Designing a minibinder against a Stage 0 sporulation protein A homolog

This site on the Stage 0 sporulation protein A homolog posed a problem of mixed chemistry. Hydrophobic side chains on a helix and a neighbouring strand lay among lysines, glutamines and acidic residues, so a binder had to cover nonpolar surface without stranding polar groups away from water. All structures and outcomes here were computed rather than measured, and real binding may differ.

Target sequence: MHIEDLKILVSDDSMLARKQLKDIILTIGTPIFIEAKDGQDAIEKYKSETPDLVFLDIVMPRKDGIEAIKEIKAFDSNASIIIASSVGTQSQLKIAIEEGAKDFIQKPIDRNQVIEVVEKFLEGR

Starting binder, 66 residues: SEEEEAARVSPEDEREFERAKAFLNAGPEAAKLYSSNQIRGFFQVYARVWAKKQKREELERRAAAQ

Modelled complex:
Amino acid sequence: MHIEDLKILVSDDSMLARKQLKDIILTIGTPIFIEAKDGQDAIEKYKSETPDLVFLDIVMPRKDGIEAIKEIKAFDSNASIIIASSVGTQSQLKIAIEEGAKDFIQKPIDRNQVIEVVEKFLEGR
Amino acid sequence: SEEEEAARVSPEDEREFERAKAFLNAGPEAAKLYSSNQIRGFFQVYARVWAKKQKREELERRAAAQ
């Protein structure tokens, strides 16, 4: 599978955070991006666009990322969800794993973690 | 079987899982002691062994249903 075949959903309430993540991924190829501004938007776009990979901010003011994981996994048990979160959310990370999150990247967004996640996804699906 | 072997939780898996679980259950002050890569490592270990545990439980349910 090539990165150009991927559809990647990027969900974060910060437009800057979404741009930072997209810019990093664009250094290794040009997938199709779908953006979501909150958890509810992410759920709706997952159902309508069926992305291959999801980057999901765990802390969002209106609908949090854990609720979004639960609804997305209920819709598609094979969903590949990567959590982005800040230091100090360890109990939420544990819950996210138990709800089916595949991996984690820490904010502020680490370039090498993002690249590793995408490359592992392309290799091992 | 290959499914049963893939779901095997070794003693080392248990040790790593318990270390990761302890970190994930710790308060935010514990996170300050670790780099972002180390924190991601705890996540990855927990997720890997958790998936094995869930698969093992599934296989046990299937065997019990036979």

Each round altered the parent sequence, meaning the best design up to that point, and was judged against it. All residues numbered above 66 belong to the target.

In the first round, phenylalanine in place of Leu24 and serine in place of Ala47 left predicted binding unchanged. On the binder's second helix, the leucine had touched target Gln90 and Lys94, and the ring also reached Leu93 and Ile97. On the fourth helix, serine gave up most of alanine's contact with Ile97. Gain and loss may have cancelled, and neither substitution was kept.

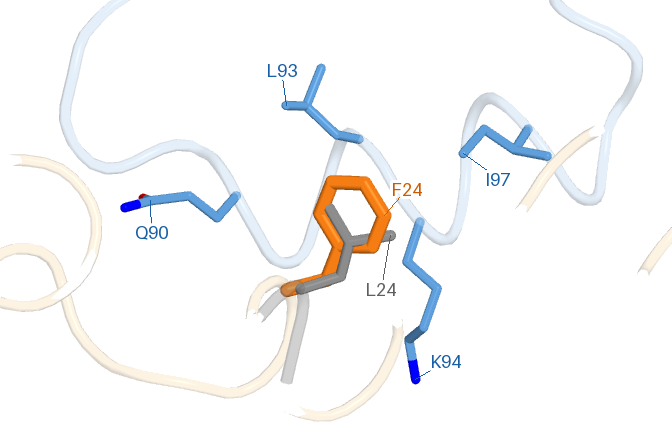
Phenylalanine (orange) in place of Leu24 (gray), with target Gln90, Leu93, Lys94 and Ile97 in blue. Throughout, dashed lines are the polar contacts of just the one model drawn; the description keeps to bonds found in a majority of the models.

Tyrosine in place of Phe43, with glutamate in place of Tyr46, greatly reduced predicted binding. From the fourth helix, Phe43 had rested against target Leu93, Ile97, Asp103 and Phe104, while Tyr46 had covered Lys94 and Ile97 and hydrogen-bonded to Glu98. The variant could not be placed reliably. A hydroxyl in a nonpolar patch and an acid near Glu98 were both plausible causes.

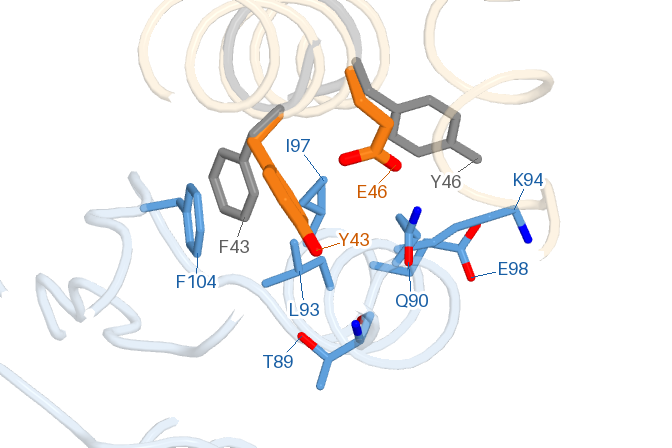
Tyrosine in place of Phe43 and glutamate in place of Tyr46, overlaid on the earlier pose by target Leu93, Ile97, Glu98 and Phe104.

With tyrosine in place of both Leu24 and Ile39, the design was inferior by the score. Tyr24 added contact with target Ile97. On the fourth helix, Ile39 had only grazed the target, whereas Tyr39 hydrogen-bonded to the Val87 backbone and met Gln90, Leu93 and Phe104. However, hydrogen bonds from binder Gly27 to Gln90 and from Asn37 to Gln113 disappeared, suggesting that the added bulk disturbed the fit.

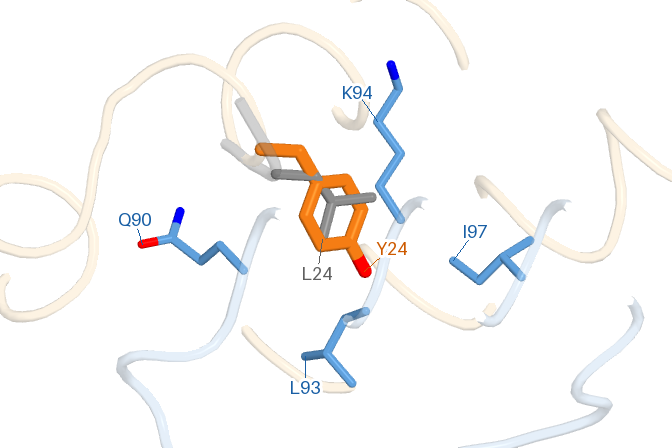
Tyrosine in place of Leu24, beside target Gln90, Leu93, Lys94 and Ile97.

Leucine in place of Ile39 and methionine in place of Tyr46 were together predicted to impair binding. Leu39 settled against target Val87 and Phe104, but Met46 retained only Ile97. Losing the tyrosine's contact with Lys94 and its hydrogen bond to Glu98 probably outweighed the new packing.

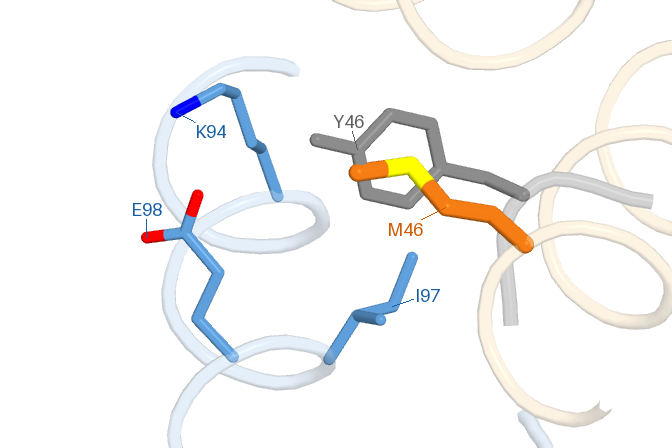
Methionine in place of Tyr46, with target Lys94, Ile97 and Glu98.

Next came glutamate in place of Ile39 and methionine in place of Arg40, and predicted binding was weaker. Glu39 gained a hydrogen bond to target Gln106. Methionine preserved the arginine's packing against Phe104 and Gln113, but could not reproduce its salt bridges to Asp103 and Glu116 or its hydrogen bond to the Phe104 backbone. Either that loss or the new acid beside nonpolar surface could have been responsible.

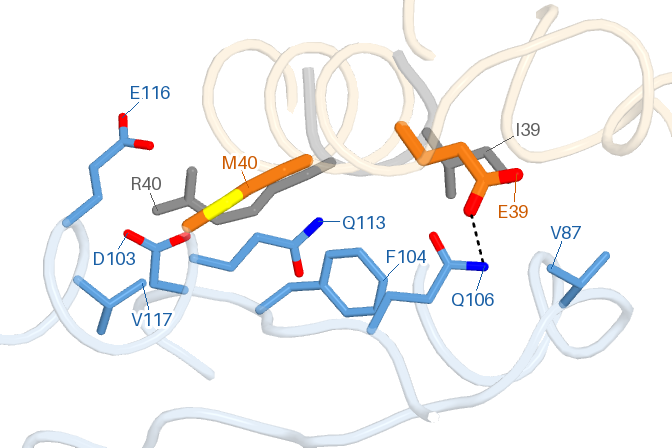
Methionine in place of Arg40 and glutamate in place of Ile39, near target Asp103, Phe104, Gln106 and Glu116.

Serine in place of Leu24, paired with glutamine in place of Ser36, was predicted to be neutral. Ser24 still touched target Gln90 and Lys94, and Gln36, on the fourth helix, met Gln106 as its predecessor had. Leucine's hydrophobic bulk apparently contributed little here. The starting design remained the parent sequence.

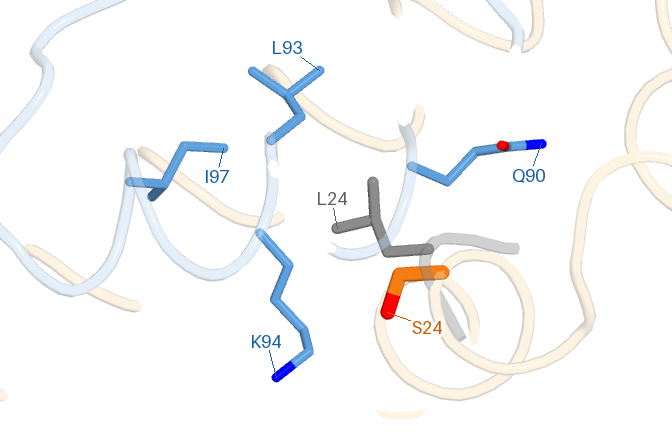
Serine in place of Leu24, with target Gln90, Leu93, Lys94 and Ile97.

Aspartate in place of Asn25 and lysine in place of Ala47 improved predicted binding. On the second helix, Asn25 had simply leaned on target Lys94, and aspartate added a salt bridge. Lys47 kept alanine's contact with Ile97 and extended to Lys102, presumably using its long hydrocarbon stem. The gain came despite the loss of the salt bridge from binder Arg40 to Glu116, and both substitutions entered the parent sequence.

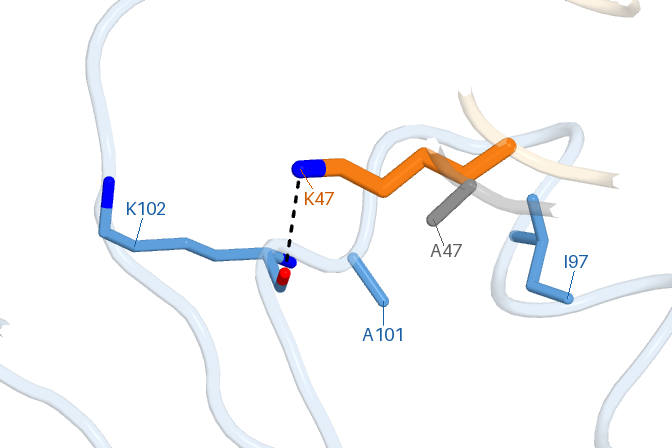
Lysine in place of Ala47, beside target Ile97, Ala101 and Lys102.

Glutamate in place of Asp13 and valine in place of Ala30 made no appreciable difference to predicted binding. These positions, on the second and third helices, had no lasting contact with the target before or after, and the pair was set aside.

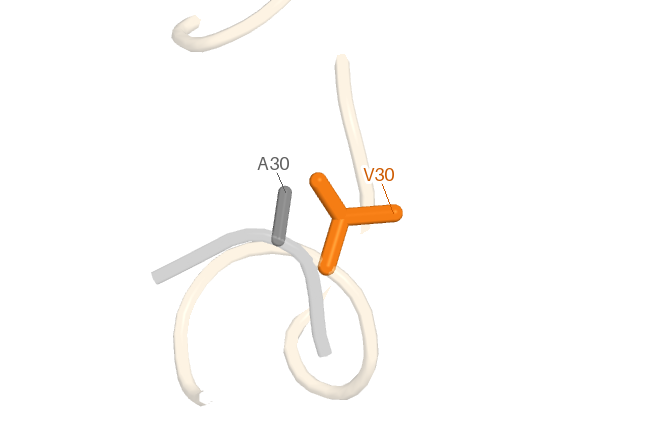
Valine in place of Ala30, with no target residue near enough to draw.

With threonine in place of Leu24 and aspartate in place of Phe43, predicted binding was far weaker. No dependable pose emerged. In the parent sequence, Leu24 touched target Leu93 and Lys94, and Phe43 lay among Leu93, Ile97 and Phe104. Exchanging that ring for a short carboxylate, which is costly to remove from water, was the likelier cause.

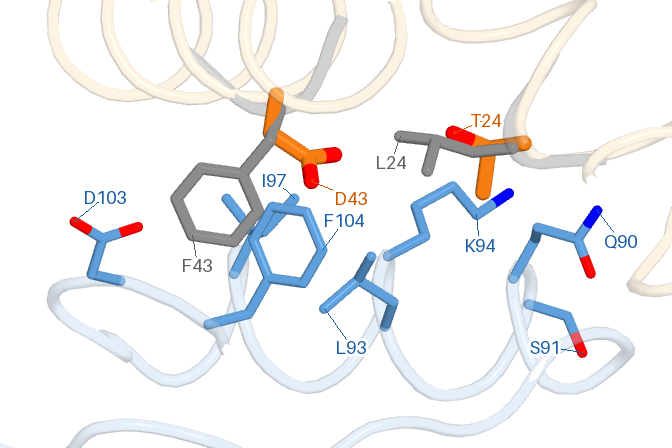
Aspartate in place of Phe43 and threonine in place of Leu24, overlaid on the earlier pose by target Leu93, Lys94, Ile97 and Phe104.

A variant carrying tryptophan in place of Arg40 and leucine in place of Phe43 was inferior by the score. Trp40 spread over target Phe104, Ile105, Gln106 and Gln113 but lacked arginine's polar bonds. Leu43 held Leu93 and Phe104 while losing Ile97, Lys102 and Asp103, and the binder shifted. Leucine may have been too small to span the patch.

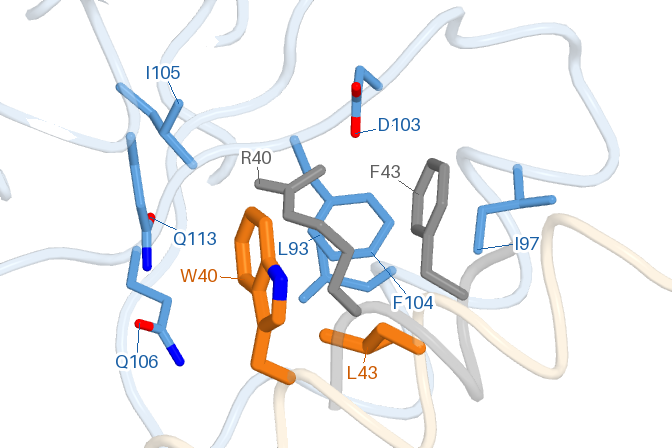
Tryptophan in place of Arg40 and leucine in place of Phe43, with target Leu93, Ile97, Asp103 and Phe104.

Histidine in place of Tyr46, combined with glutamate in place of Lys47, was predicted to be highly deleterious. The old pair had covered target Lys94, Ile97, Glu98 and Lys102, but the variant's placement was too uncertain to assign contacts. Histidine's shorter reach, or an added negative charge near the target's acids, could have accounted for the drop.

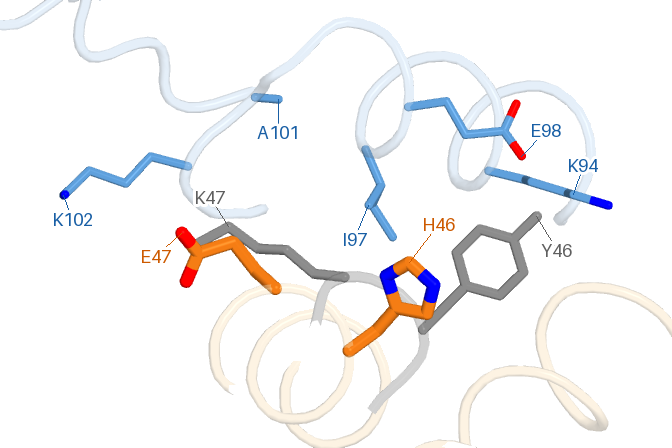
Glutamate in place of Lys47 and histidine in place of Tyr46, near target Lys94, Ile97, Glu98 and Lys102.

Alanine in place of Lys47 and methionine in place of Lys53 reduced predicted binding. Alanine scarcely reached target Ile97 and Lys102, where the lysine had rested, and position 53 made no persistent contact in either form. Since Asp25 was still present, this suggested that Lys47 had contributed to the earlier gain.

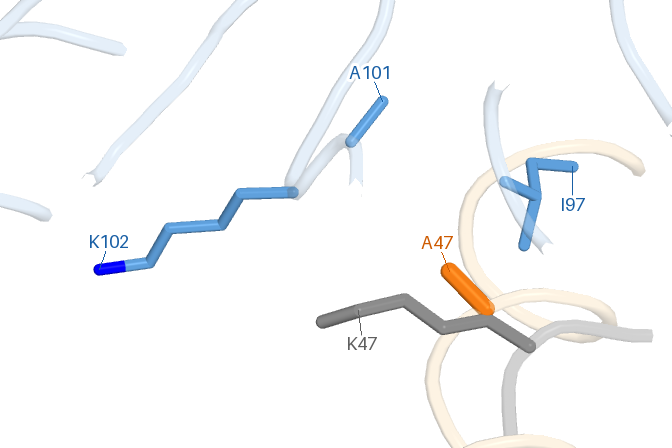
Alanine in place of Lys47, with target Ile97, Ala101 and Lys102.

Phenylalanine in place of Leu24, this time with isoleucine in place of Tyr46, was predicted to impair binding severely. The complex had no trustworthy arrangement. Because Phe24 had been tolerated earlier, suspicion fell on isoleucine, which offered neither tyrosine's flat ring for target Lys94 and Ile97 nor its hydroxyl for Glu98.

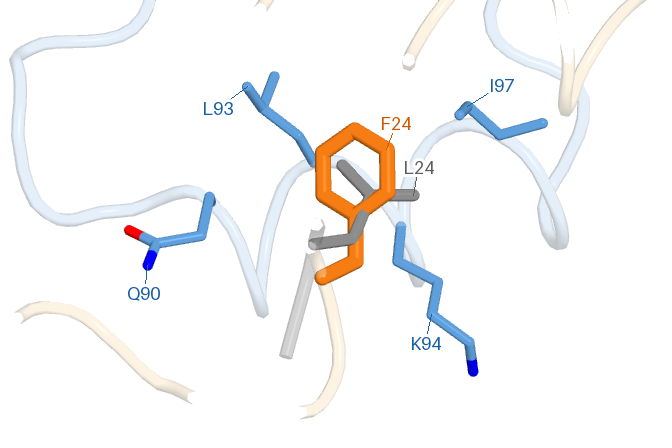
Phenylalanine in place of Leu24, near target Gln90, Leu93, Lys94 and Ile97.

With tyrosine in place of Leu24 and proline in place of Gly27, predicted binding was stronger. Leucine had lain against target Leu93 and Lys94, with a backbone hydrogen bond to Ser91. Tyrosine lacked that bond but widened the packing to Gln90 and Ile97. Pro27 made no stable contact, and binder Pro28 took over glycine's backbone hydrogen bond to Gln90. Broader packing, a stiffer loop or both may have helped, and both substitutions were carried forward.

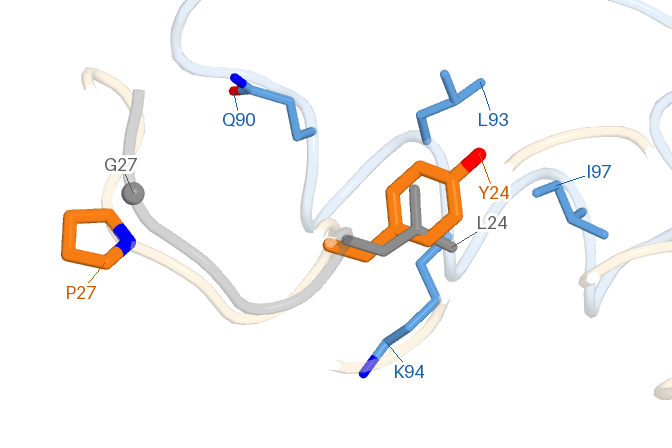
Tyrosine in place of Leu24 and proline in place of Gly27, with target Gln90, Leu93, Lys94 and Ile97.

Phenylalanine in place of Tyr24 and tyrosine in place of Trp50 left predicted binding essentially unchanged and were not retained. Phe24 touched the same target residues as tyrosine, implying that the hydroxyl was dispensable. On the fourth helix, Tyr50 lay against target Glu98 just as tryptophan had.

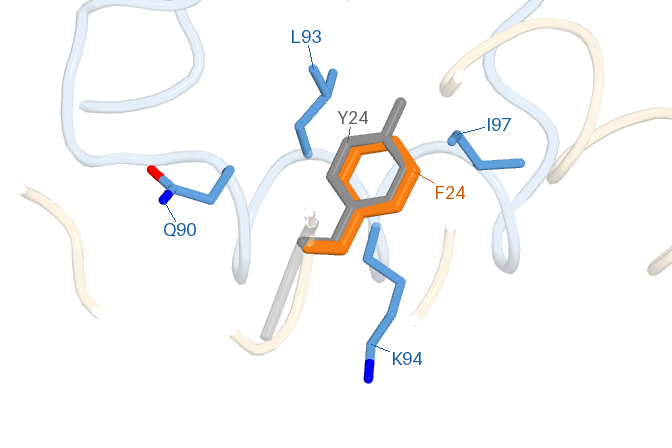
Phenylalanine in place of Tyr24, beside target Gln90, Leu93, Lys94 and Ile97.

Isoleucine in place of Asp25 and aspartate in place of Arg40 gave a design far inferior by the score. Its pose was unresolved. The substitutions removed the salt-bridge partners of target Lys94 and Asp103, and Asp40 probably brought a repelling charge toward the latter.

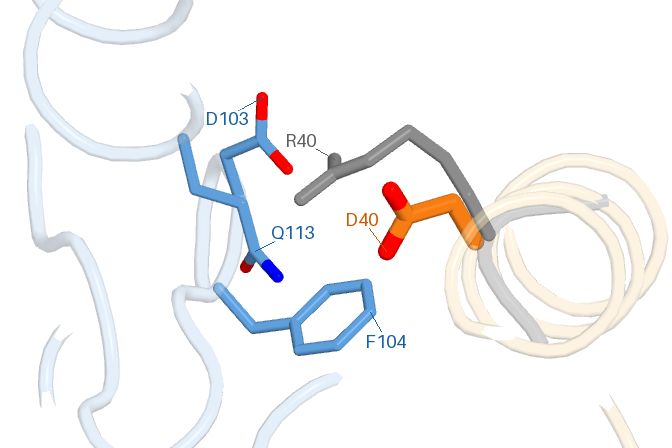
Aspartate in place of Arg40, with target Asp103, Phe104 and Gln113.

Isoleucine in place of Ala31, alongside alanine in place of Arg40, was predicted to be neutral and was not adopted. On the third helix, Ala31 had only brushed target Gln90, whereas isoleucine packed against Val87. Ala40 lost arginine's bonds to Asp103 and Phe104. Either the arginine mattered less than its contacts implied, or new contacts compensated.

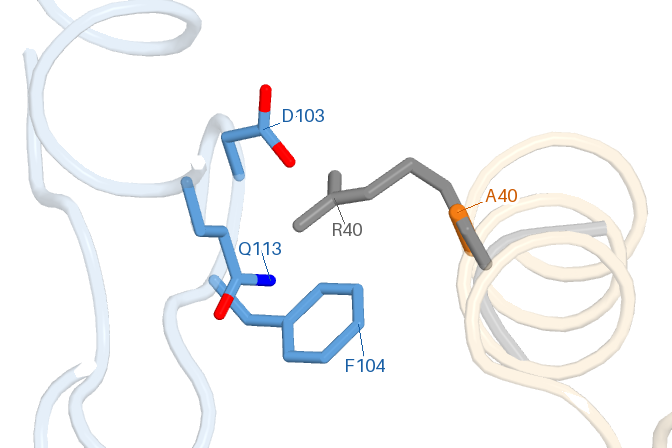
Alanine in place of Arg40, near target Asp103, Phe104 and Gln113.

Glutamine in place of Pro28 and arginine in place of Trp50 sharply reduced predicted binding. At the start of the third helix, proline had touched target Gly88 and hydrogen-bonded to Gln90, while glutamine bonded only to the Gly88 backbone. Arg50 still met Glu98 but formed no salt bridge, and binder Tyr46 stopped packing there. The loss of either proline's rigidity or tryptophan's ring could have been the cause.

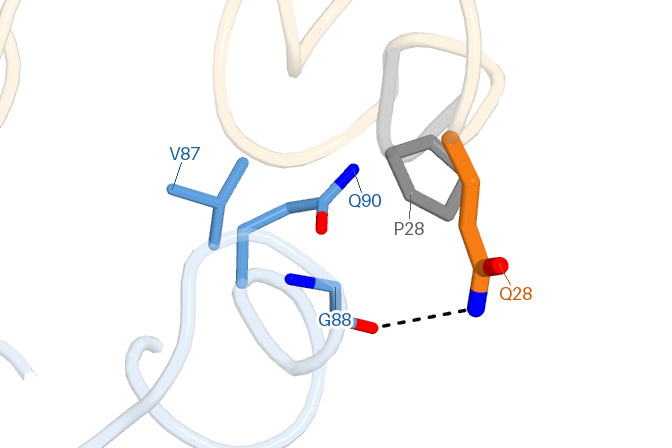
Glutamine in place of Pro28, with target Val87, Gly88 and Gln90.

The best design overall carried tyrosine in place of Leu24, aspartate in place of Asn25, proline in place of Gly27 and lysine in place of Ala47. It was far superior to the start by the score, and its interface was predicted with confidence.

Final sequence: SEEEEAARVSPEDEREFERAKAFYDAPPEAAKLYSSNQIRGFFQVYKRVWAKKQKREELERRAAAQ

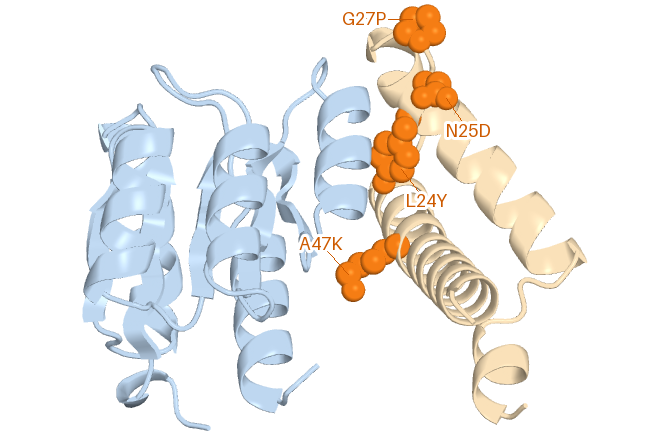
The final complex, with the target pale blue, the binder pale orange and side chains that differ from the start as orange spheres.

The predictions favored aromatic cover over the target's Leu93, Ile97 and Phe104, with matched polar groups around it. Binder Phe43 and Tyr46 appeared to carry the interface, since every variant that replaced either fared worse, although always with a second substitution present. Around them, the preferred choices were tyrosine or phenylalanine at 24 alongside prolines at 27 and 28, aspartate at 25 facing target Lys94, lysine at 47 reaching Ile97 and Lys102, and an aromatic ring at 50 against Glu98. Arginine at 40 suited target Asp103 but was not indispensable. The predictions argued against acids at binder positions 39, 40, 43, 46 and 47, against smaller side chains at 43 and 46, and against added bulk that gained contacts at the expense of those around it.